# Mutational analysis of a minibinder against a YdhG-like protein

The target was a YdhG-like domain-containing protein from *Cohaesibacter*.

Target sequence: MTQSLDKMSKDVEAAFAAFPDPARMALLTVRRWIHEIAGARSDVGAIHEEVKWGQPSFATRPKTGCPIRLGMPKDGRSAALYVPCQSKLIAQLREHYDASPPANWQFEGKRAIHFDPTKPLPETELRHAITLGLTYYSAKRD

Starting binder sequence: SREALEQRLVEEIVAYIRRNKPGASDFLEIANIVEDFLYERGLPDEAESFPDSHVREIVARLAASQ

Modelled complex:
């Protein structure tokens, strides 16, 4: 009965509420894309939302993907999507977008994509990153 | 045992931060360092389950060297 796509636990709701706008709205949009992609793909497990390090975190059940975490870096202005540094996802995305980087997209190290929440979000590119994260382990199963 | 492994990780991470990330003191900053440390060493299950309390212990140990 309860639609899980829009319903959050108290802890997850509080974690999103703690972000100032416009970052909060941008990160809620990314949350919606995570759920849309998971719901549309048979190779992605159900999304389990939790709070990790005070930030919204998304895992799959069964474990088809690596964790995705959403937050703000210390600059206090950017929004960010985080993946495990060993996943190679950031390196893969850097190579893919090197010749035509999105206008609103900055890689940080091996685990982060930063974007400006006051500008149009790079939807195609963020959906691509989310898809790679949510299928990280399912591509290895035989 | 798992408790013994986690305590050894706390000790190793404190030593690592003192040597490589001097000045790290903020909870979230240290949590991110811990996560990277564990993933880079092939310990993804540990990275995903590392308790907030162990991060707080690391923060406290680093602050104790003030």
């Amino acid at each position: 009965m309860t639609q899980s796509l829009d319903k959050m636990s108290k802890d997850v709701e509080a974690a999103f509420a703690a972000f100032p706008d416009p970052a909060r709205m941008a990160l809620l949009t990314v949350r919606r894309w995570i759920h849309e992609i998971a719901g549309a793909r048979s190779d992605v497990g159900a999304i389990h939302e939790e709070v990790k390090w005070g930030q919204p975190s998304f895992a799959t059940r069964p474990k088809t993907g690596c964790p995705i975490r959403l937050g703000m870096p210390k600059d206090g202005r950017s929004a960010a999507l985080y993946v495990p540094c060993q996943s190679k996802l950031i390196a893969q995305l850097r190579e893919h977008y090197d010749a035509s980087p999105p206008a609103n997209w900055q890689f940080e190290g091996k685990r982060a994509i930063h974007f400006d929440p006051t500008k149009p979000l790079p939807e195609t590119e963020l959906r691509h990153a989310i898809t790679l994260g949510l299928t990280y382990y399912s591509a290895k199963r035989d | 045992s798992r408790e013994a492994l986690e305590q050894r990780l706390v000790e190793e991470i404190v030593a690592y931060i003192r040597r490589n990330k001097p000045g790290a003191s903020d909870f979230l900053e240290i949590a991110n360092i811990v996560e990277d440390f564990l993933y880079e060493r092939g310990l993804p299950d540990e990275a995903e389950s590392f308790p907030d309390s162990h991060v707080r212990e690391i923060v406290a140990r680093l602050a104790a060297s003030q």

All structures and outcomes described here were predicted by computation, and none was measured in the laboratory.

## 1. D36S/E48Q

Binder Asp36, in helix 2, formed a salt bridge with target Arg111 and lay against Cys85. Binder Glu48, in helix 3, paired with target Lys63, rested on Pro67 and made a backbone hydrogen bond to Lys52. D36S/E48Q scored far below the starting sequence, which remained the working design. No reliable complex emerged, plausibly because two charge pairs had been removed at once.

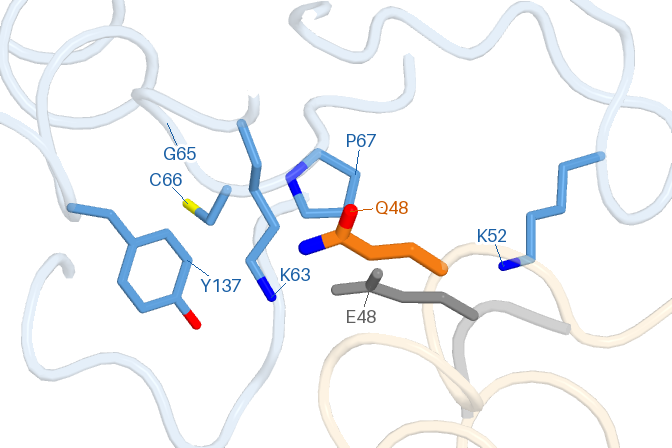
E48Q near target Lys52, Lys63 and Pro67, with the old side chain gray, the new one orange and target residues blue. Dashes in these pictures mark polar contacts in a single prediction; the text goes by what most predictions agree on, which may be fewer bonds.

## 2. V10I/Y39V

Val10, in binder helix 1, had no lasting target contact, whereas Tyr39, in helix 2, lay against target Pro84 and Gln86. V10I/Y39V was predicted to be harmful, and its binding mode was unresolved. Valine may be too short to cover that loop as an aromatic ring does, and it also suits helices poorly.

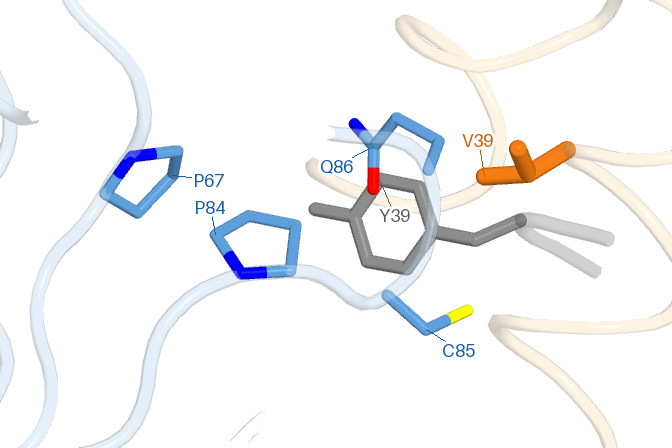
Y39V beside target Pro84, Cys85 and Gln86.

## 3. D26W/N32W

The binder's loop residue Asp26 did not consistently touch the target, while Asn32, in helix 2, hydrogen-bonded to target Arg69 and contacted Arg111. D26W/N32W was a poorer predicted binder and could not be placed with confidence. A bulky indole may fit badly where a small amide met two arginines.

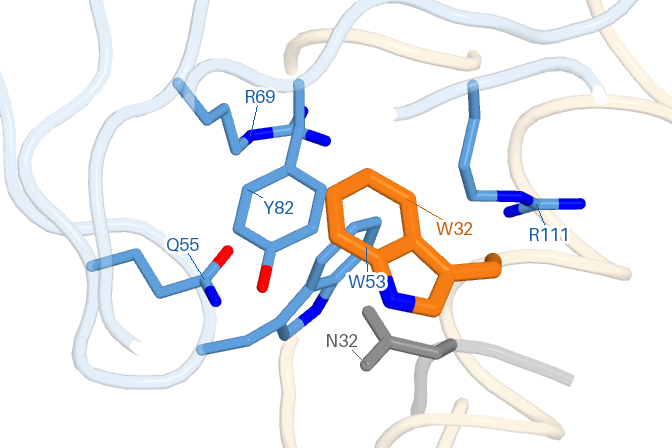
N32W with target Trp53, Arg69 and Arg111.

## 4. A31I/E35Y

On binder helix 2, Ala31 rested against target Trp53, and Glu35 formed a salt bridge with target Arg69. A31I/E35Y was predicted to be strongly deleterious. The modelled complex was unreliable, but crowding of the tryptophan and loss of the arginine's charge partner were both possible causes.

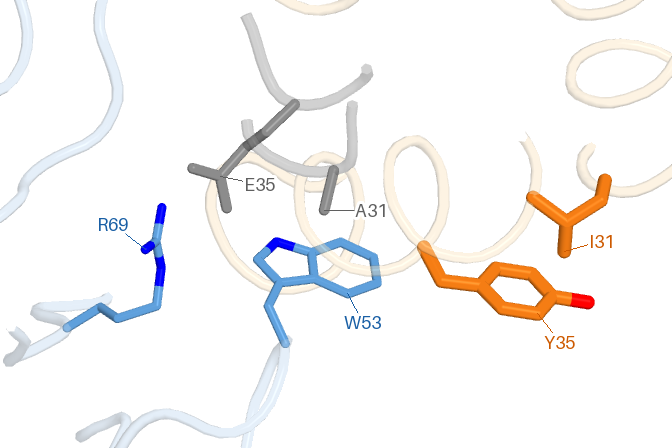
A31I/E35Y laid onto the earlier design's pose, with target Trp53 and Arg69.

## 5. Y39H/E40Q

Binder Tyr39 and Glu40 together covered one target loop, the former at Pro84 and Gln86 and the latter at Cys85. Y39H/E40Q scored below the working design, with no dependable pose. The smaller, more polar histidine ring may have matched the proline less well, although the lost charge could also have mattered.

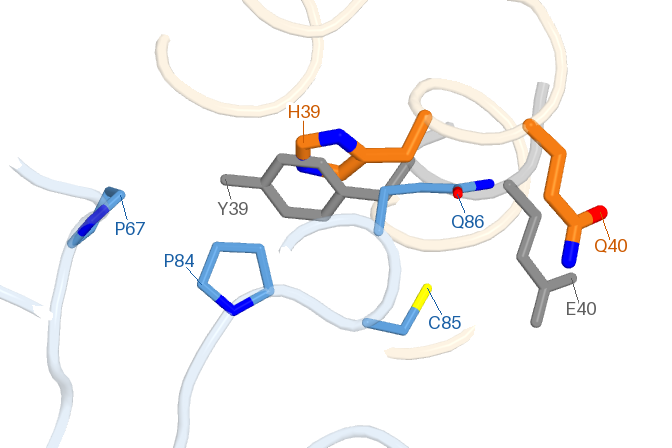
Y39H/E40Q beside target Pro84, Cys85 and Gln86.

## 6. E35N/Y39H

Binder Glu35 paired with target Arg69, one helical turn from the contact of Tyr39 with target Pro84 and Gln86. E35N/Y39H was expected to be a weaker binder, and its placement was uncertain. Asparagine lacks the reach and charge of glutamate, but the histidine shared with design 5 might equally have been responsible.

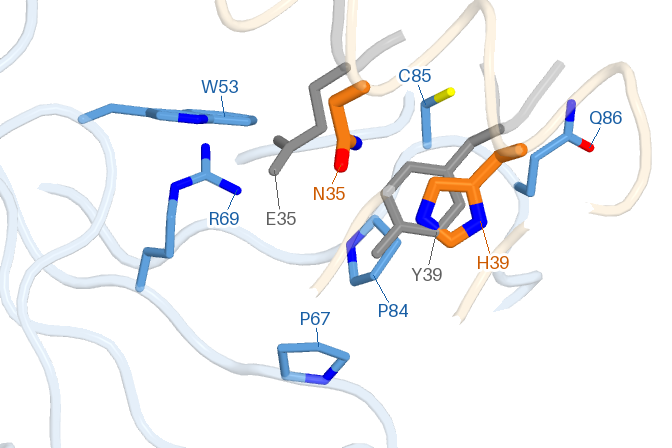
E35N/Y39H with target Arg69, Pro84 and Gln86.

## 7. E40T/E48K

Binder Glu40 touched target Cys85, and binder Glu48 engaged target Lys52, Lys63 and Pro67. The combination E40T/E48K was predicted to be deleterious. No trustworthy pose was obtained, though a positive charge introduced near two target lysines would be expected to repel them.

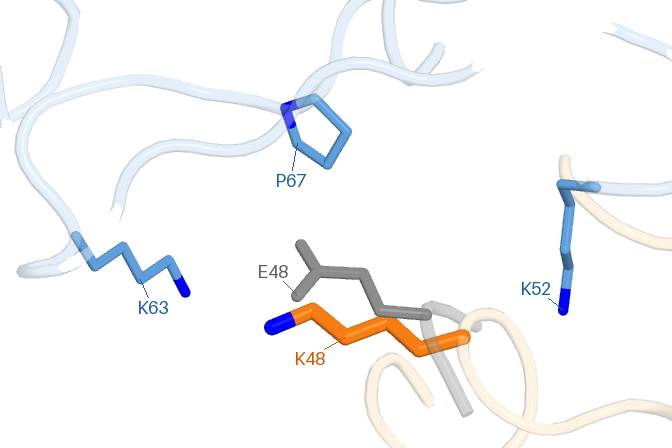
E48K near target Lys52, Lys63 and Pro67.

## 8. F27I/E48D

Phe27, in binder helix 2, lay against target Trp53, while Glu48 supplied the salt bridge to target Lys63. F27I/E48D proved a poorer predicted binder, without a well-defined complex. Since the negative charge was conserved, the shorter acid or the loss of aromatic packing offered likelier explanations.

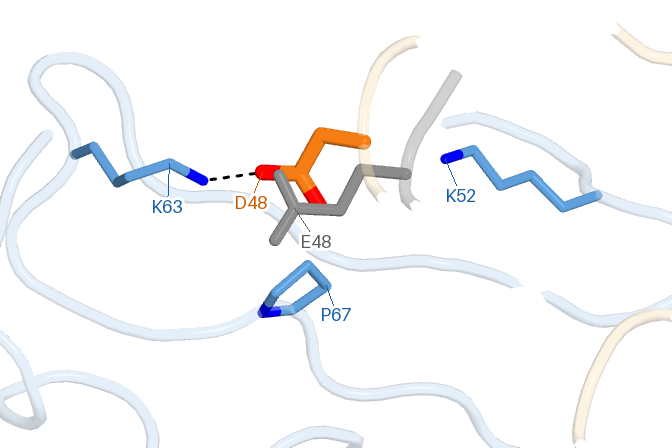
E48D near target Lys52, Lys63 and Pro67.

## 9. A31G/V55G

Binder Ala31, in helix 2, and Val55, in helix 4, both pressed against target Trp53. A31G/V55G was predicted to be beneficial and became the working design.

The glycines only grazed Trp53, but binder Val34 now packed against it and Glu35 hydrogen-bonded to it. Binder Asn32 also gained a backbone hydrogen bond to target Arg111. In exchange, binder Glu40 left target Cys85, Asp52 lost its packing on Trp53, and Glu48 lost its backbone bond to Lys52. Glycine usually destabilizes helices, yet removing these side chains apparently let the indole settle more favorably between them.

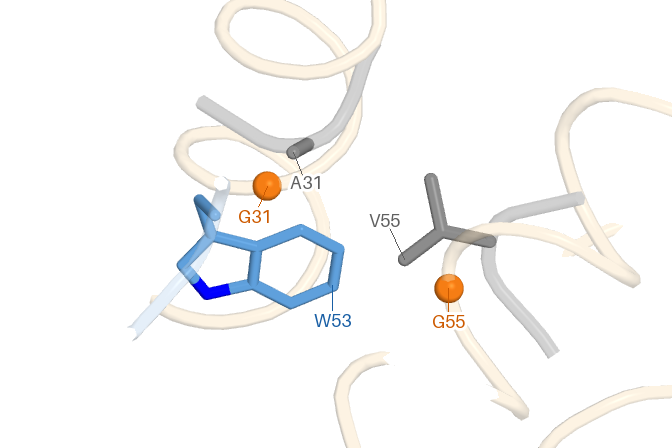
A31G/V55G around target Trp53.

## 10. F27Y/F50L

Binder Phe27 and the loop residue Phe50 both contacted target Trp53, and Phe50 also made a backbone hydrogen bond to target Lys52. F27Y/F50L scored below the working design.

Both replacements kept these contacts, and Tyr27 also reached target Gly54. Binder Leu28 gained target Tyr82 and Glu48 recovered its backbone bond to Lys52, but Glu35 lost its hydrogen bond to Trp53 and Asp52 its packing on Lys52. Altered seating of the tryptophan may have outweighed the gains.

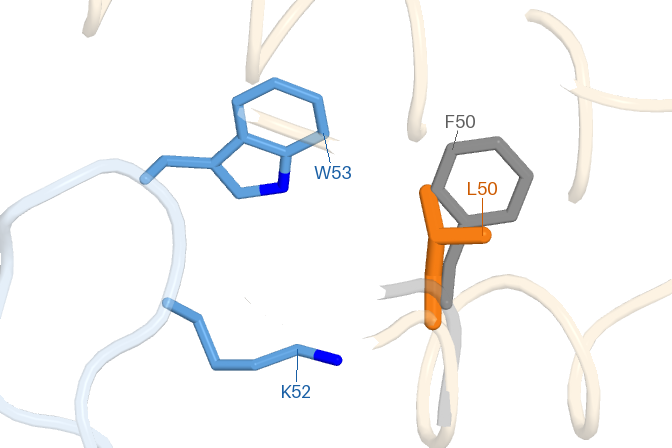
F50L beside target Lys52 and Trp53.

## 11. L28R/H54I

Leu28, in binder helix 2, lay against target Gln55, whereas His54, in helix 4, had no stable target contact. L28R/H54I was expected to be a stronger binder, and both mutations were carried forward.

Arg28 retained Gln55 and hydrogen-bonded to the backbone of target Met72, as suits a long side chain with a donor tip. Binder Glu35 and Asp52 gained packing on target Trp53, and Asp52 bonded to the Gly54 backbone. Three contacts lapsed: the backbone bond from binder Asn32 to target Arg111, the Asp45 salt bridge to Lys63, and Phe50 packing on Trp53. Ile54 stayed clear of the target, but an indirect contribution could not be excluded.

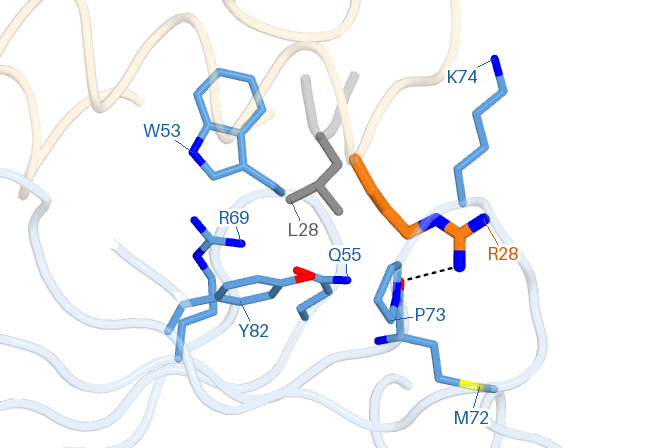
L28R with target Gln55, Met72 and Lys74.

## 12. G31M/E48D

Binder Gly31 scarcely met target Trp53, and binder Glu48 contacted target Lys63 and Pro67. G31M/E48D was predicted to be very harmful.

Asp48 preserved both contacts, and Met31 packed against Trp53. Binder Glu35 gained target Pro84 and Asp45 regained Lys63. Along helix 2, however, Val34 lost Trp53, Asn32 its hydrogen bond to target Arg69, and Glu29 its salt bridge with target Lys74. Methionine may have wedged the helix away, consistent with the result for isoleucine in design 4, although neither was tested alone.

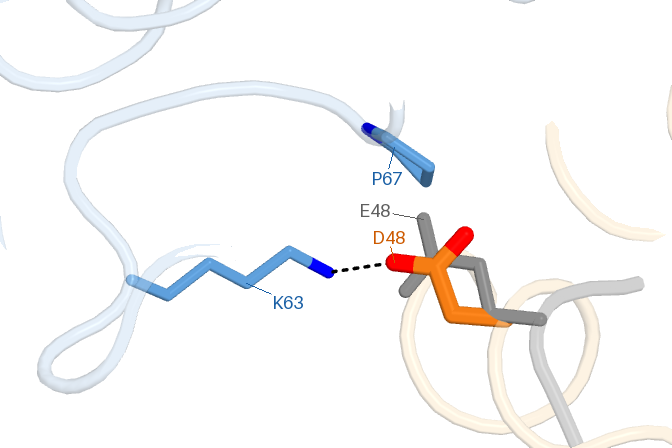
E48D beside target Lys63 and Pro67.

## 13. E29D/E48Y

Binder Glu29 and Glu48 formed salt bridges with target Lys74 and Lys63, respectively, and Glu48 also touched Pro67. E29D/E48Y scored far below the working design.

Asp29 kept its bridge. Tyr48 packed against target Ala59 and Pro67 and bonded to the Thr60 backbone, while binder Asp45 took over Lys63. Binder Glu35 and Asp52 lost their packing on target Trp53, and Asp52 its bond to Gly54. Accommodating the ring may have shifted the binder at the expense of these central contacts.

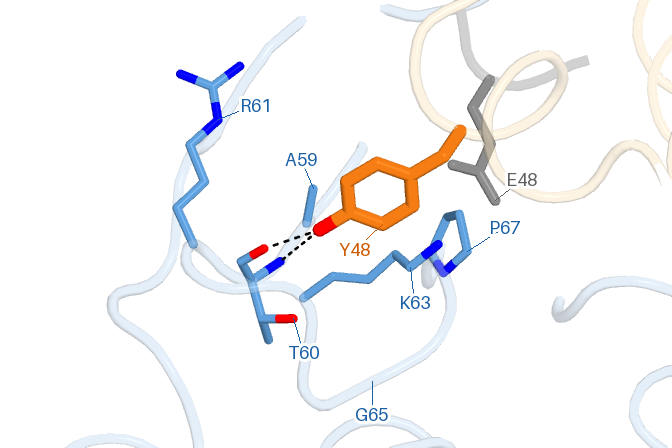
E48Y with target Ala59, Thr60, Lys63 and Pro67.

## 14. A47Y/E48Y

In binder helix 3, Ala47 just brushed target Lys52, next to the contacts of Glu48 with target Lys63 and Pro67. A47Y/E48Y was a much poorer predicted binder.

Both tyrosines packed against Lys52 and made backbone hydrogen bonds to it. Tyr47 also touched target Trp53, as did binder Ile58, and Tyr48 touched target Glu50 and Pro67. Yet position 48 lost its salt bridge, binder Glu35 and Asp52 lost packing on Trp53, and Asp52 left Lys52. The added bulk seemed to displace more useful interactions than it supplied.

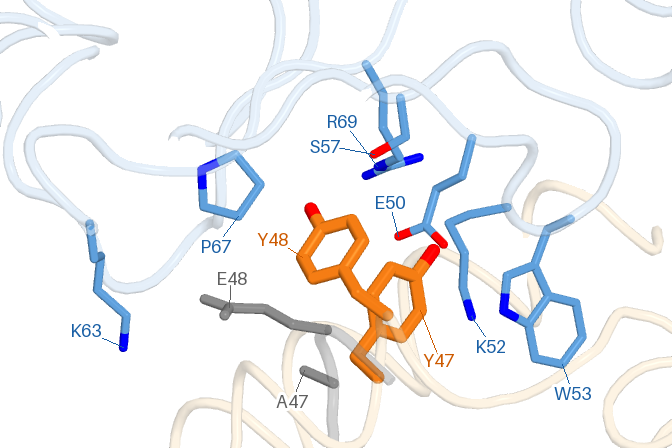
A47Y/E48Y with target Glu50, Lys52, Trp53 and Pro67.

## 15. R28Y/F50L

Binder Arg28 lay along target Gln55 and bonded to the Met72 backbone, while binder Phe50 made a backbone bond to target Lys52. R28Y/F50L was predicted to be deleterious.

Tyr28 spread over target Trp53, Gly54 and Gln55 without reaching Met72, and Leu50 kept the backbone bond. The missing hydrogen bond offered one explanation, but F50L, also present in design 10, could have carried its own cost.

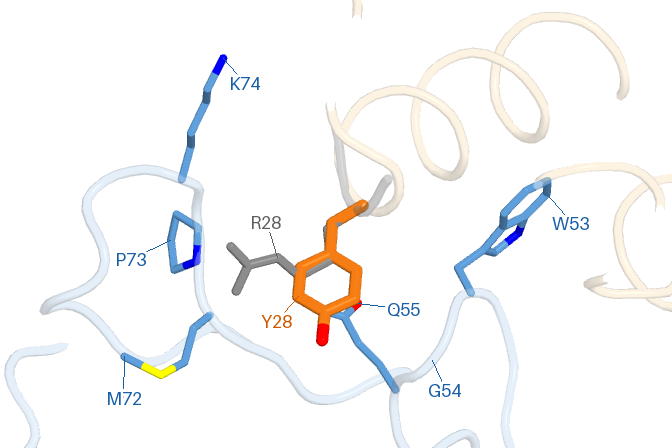
R28Y with target Trp53, Gly54, Gln55 and Met72.

## 16. E48Y/D52H

Binder Glu48 contacted target Lys63 and Pro67. Asp52, in binder helix 4, packed against target Lys52 and Trp53 and hydrogen-bonded to the backbone of Trp53 and Gly54. E48Y/D52H was expected to be a far weaker binder and gave no credible pose. Histidine would poorly mimic a compact carboxylate accepting backbone hydrogen bonds, though Tyr48 had already accompanied large losses in designs 13 and 14.

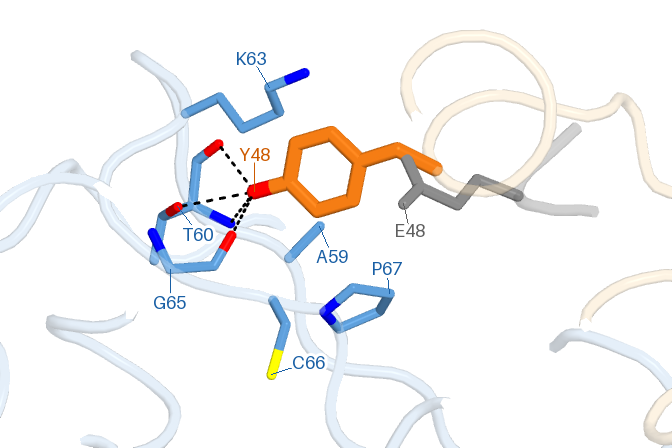
E48Y near target Ala59, Thr60, Lys63 and Pro67.

## 17. F27E/R28A

Binder Phe27 rested on target Trp53, and the adjacent Arg28 engaged target Gln55 and Met72. F27E/R28A was predicted to be severely harmful.

Glu27 still touched Trp53, but Ala28 only skimmed Trp53 and Gln55. Binder Asn32 recovered its backbone bond to target Arg111 and Asp45 its bridge to Lys63, whereas Glu35 and Asp52 lost packing on Trp53 and Asp52 left Lys52. Placing a charge against the indole while truncating its neighbor probably loosened the fit.

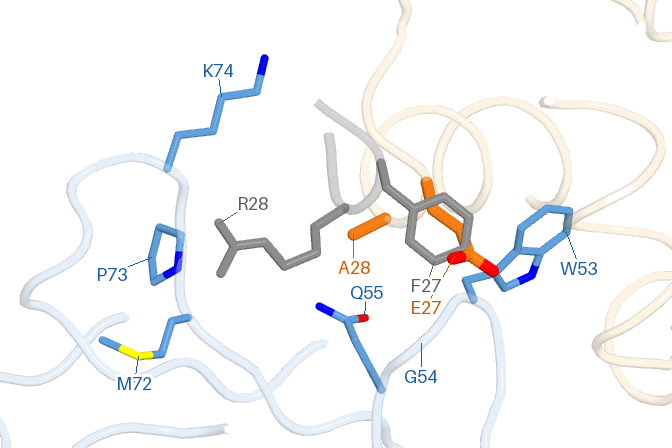
F27E/R28A with target Trp53, Gln55 and Met72.

## 18. L5Y/R56E

Neither Leu5, in binder helix 1, nor Arg56, in helix 4, made persistent contact with the target. L5Y/R56E scored above the working design and was retained.

The new residues also stayed off the target, although binder Phe50 regained its packing on target Trp53. The contacts did not clearly explain the improvement. Altered packing within the binder, or a more negative charge near this basic target surface, might have contributed.

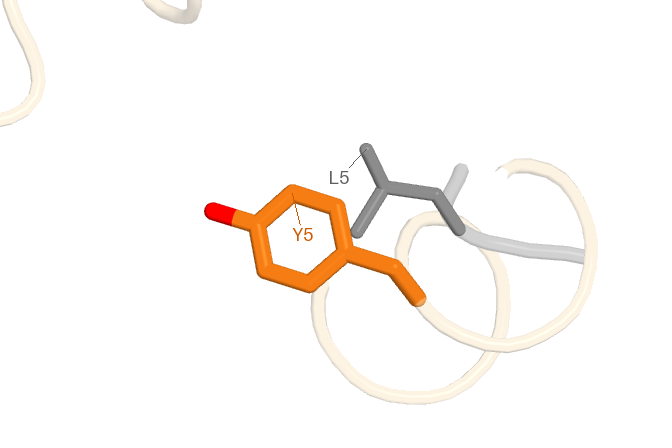
L5Y, with no target residue close enough to be drawn.

## The resulting binder and the target's preferences

Design 18 was the best overall, combining L5Y/L28R/A31G/H54I/V55G/R56E. It scored far above the starting sequence and had a confidently predicted interface.

Final binder sequence: SREAYEQRLVEEIVAYIRRNKPGASDFREIGNIVEDFLYERGLPDEAESFPDSIGEEIVARLAASQ

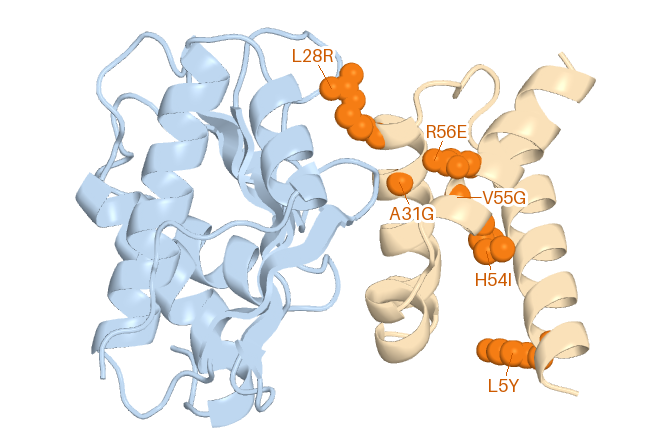
The final complex, with the target pale blue, the binder pale orange and side chains that differ from the start shown as orange spheres.

Because mutations were always paired, the preferences at individual positions remained inferences. The predictions favored a binder that enclosed target Trp53 while leaving it room. Binder Phe27, Val34 and Phe50 supplied nonpolar packing, Glu35 and Asp52 added packing and hydrogen bonds, and glycines at 31 and 55 provided space.

Around this center, the predictions favored acids facing the target's basic residues: binder Glu29 at Lys74, Glu35 at Arg69, Asp36 at Arg111 and Glu48 at Lys63. They also favored the small, polar Asn32 beside the two target arginines and the aromatic Tyr39 over target Pro84 and Gln86. At binder position 28, the preferred residue was arginine, lying along target Gln55, although its bond to Met72 did not persist in the final model.

The changes to avoid, on these predictions, were added bulk at binder positions 31 and 32, smaller side chains at 39, and replacement of Phe27, Glu35 or Phe50. Every design that altered Glu48 also scored lower, even with aspartate there. New contacts, including those of large aromatic residues, were not favored when they came at the cost of the existing fit around target Trp53.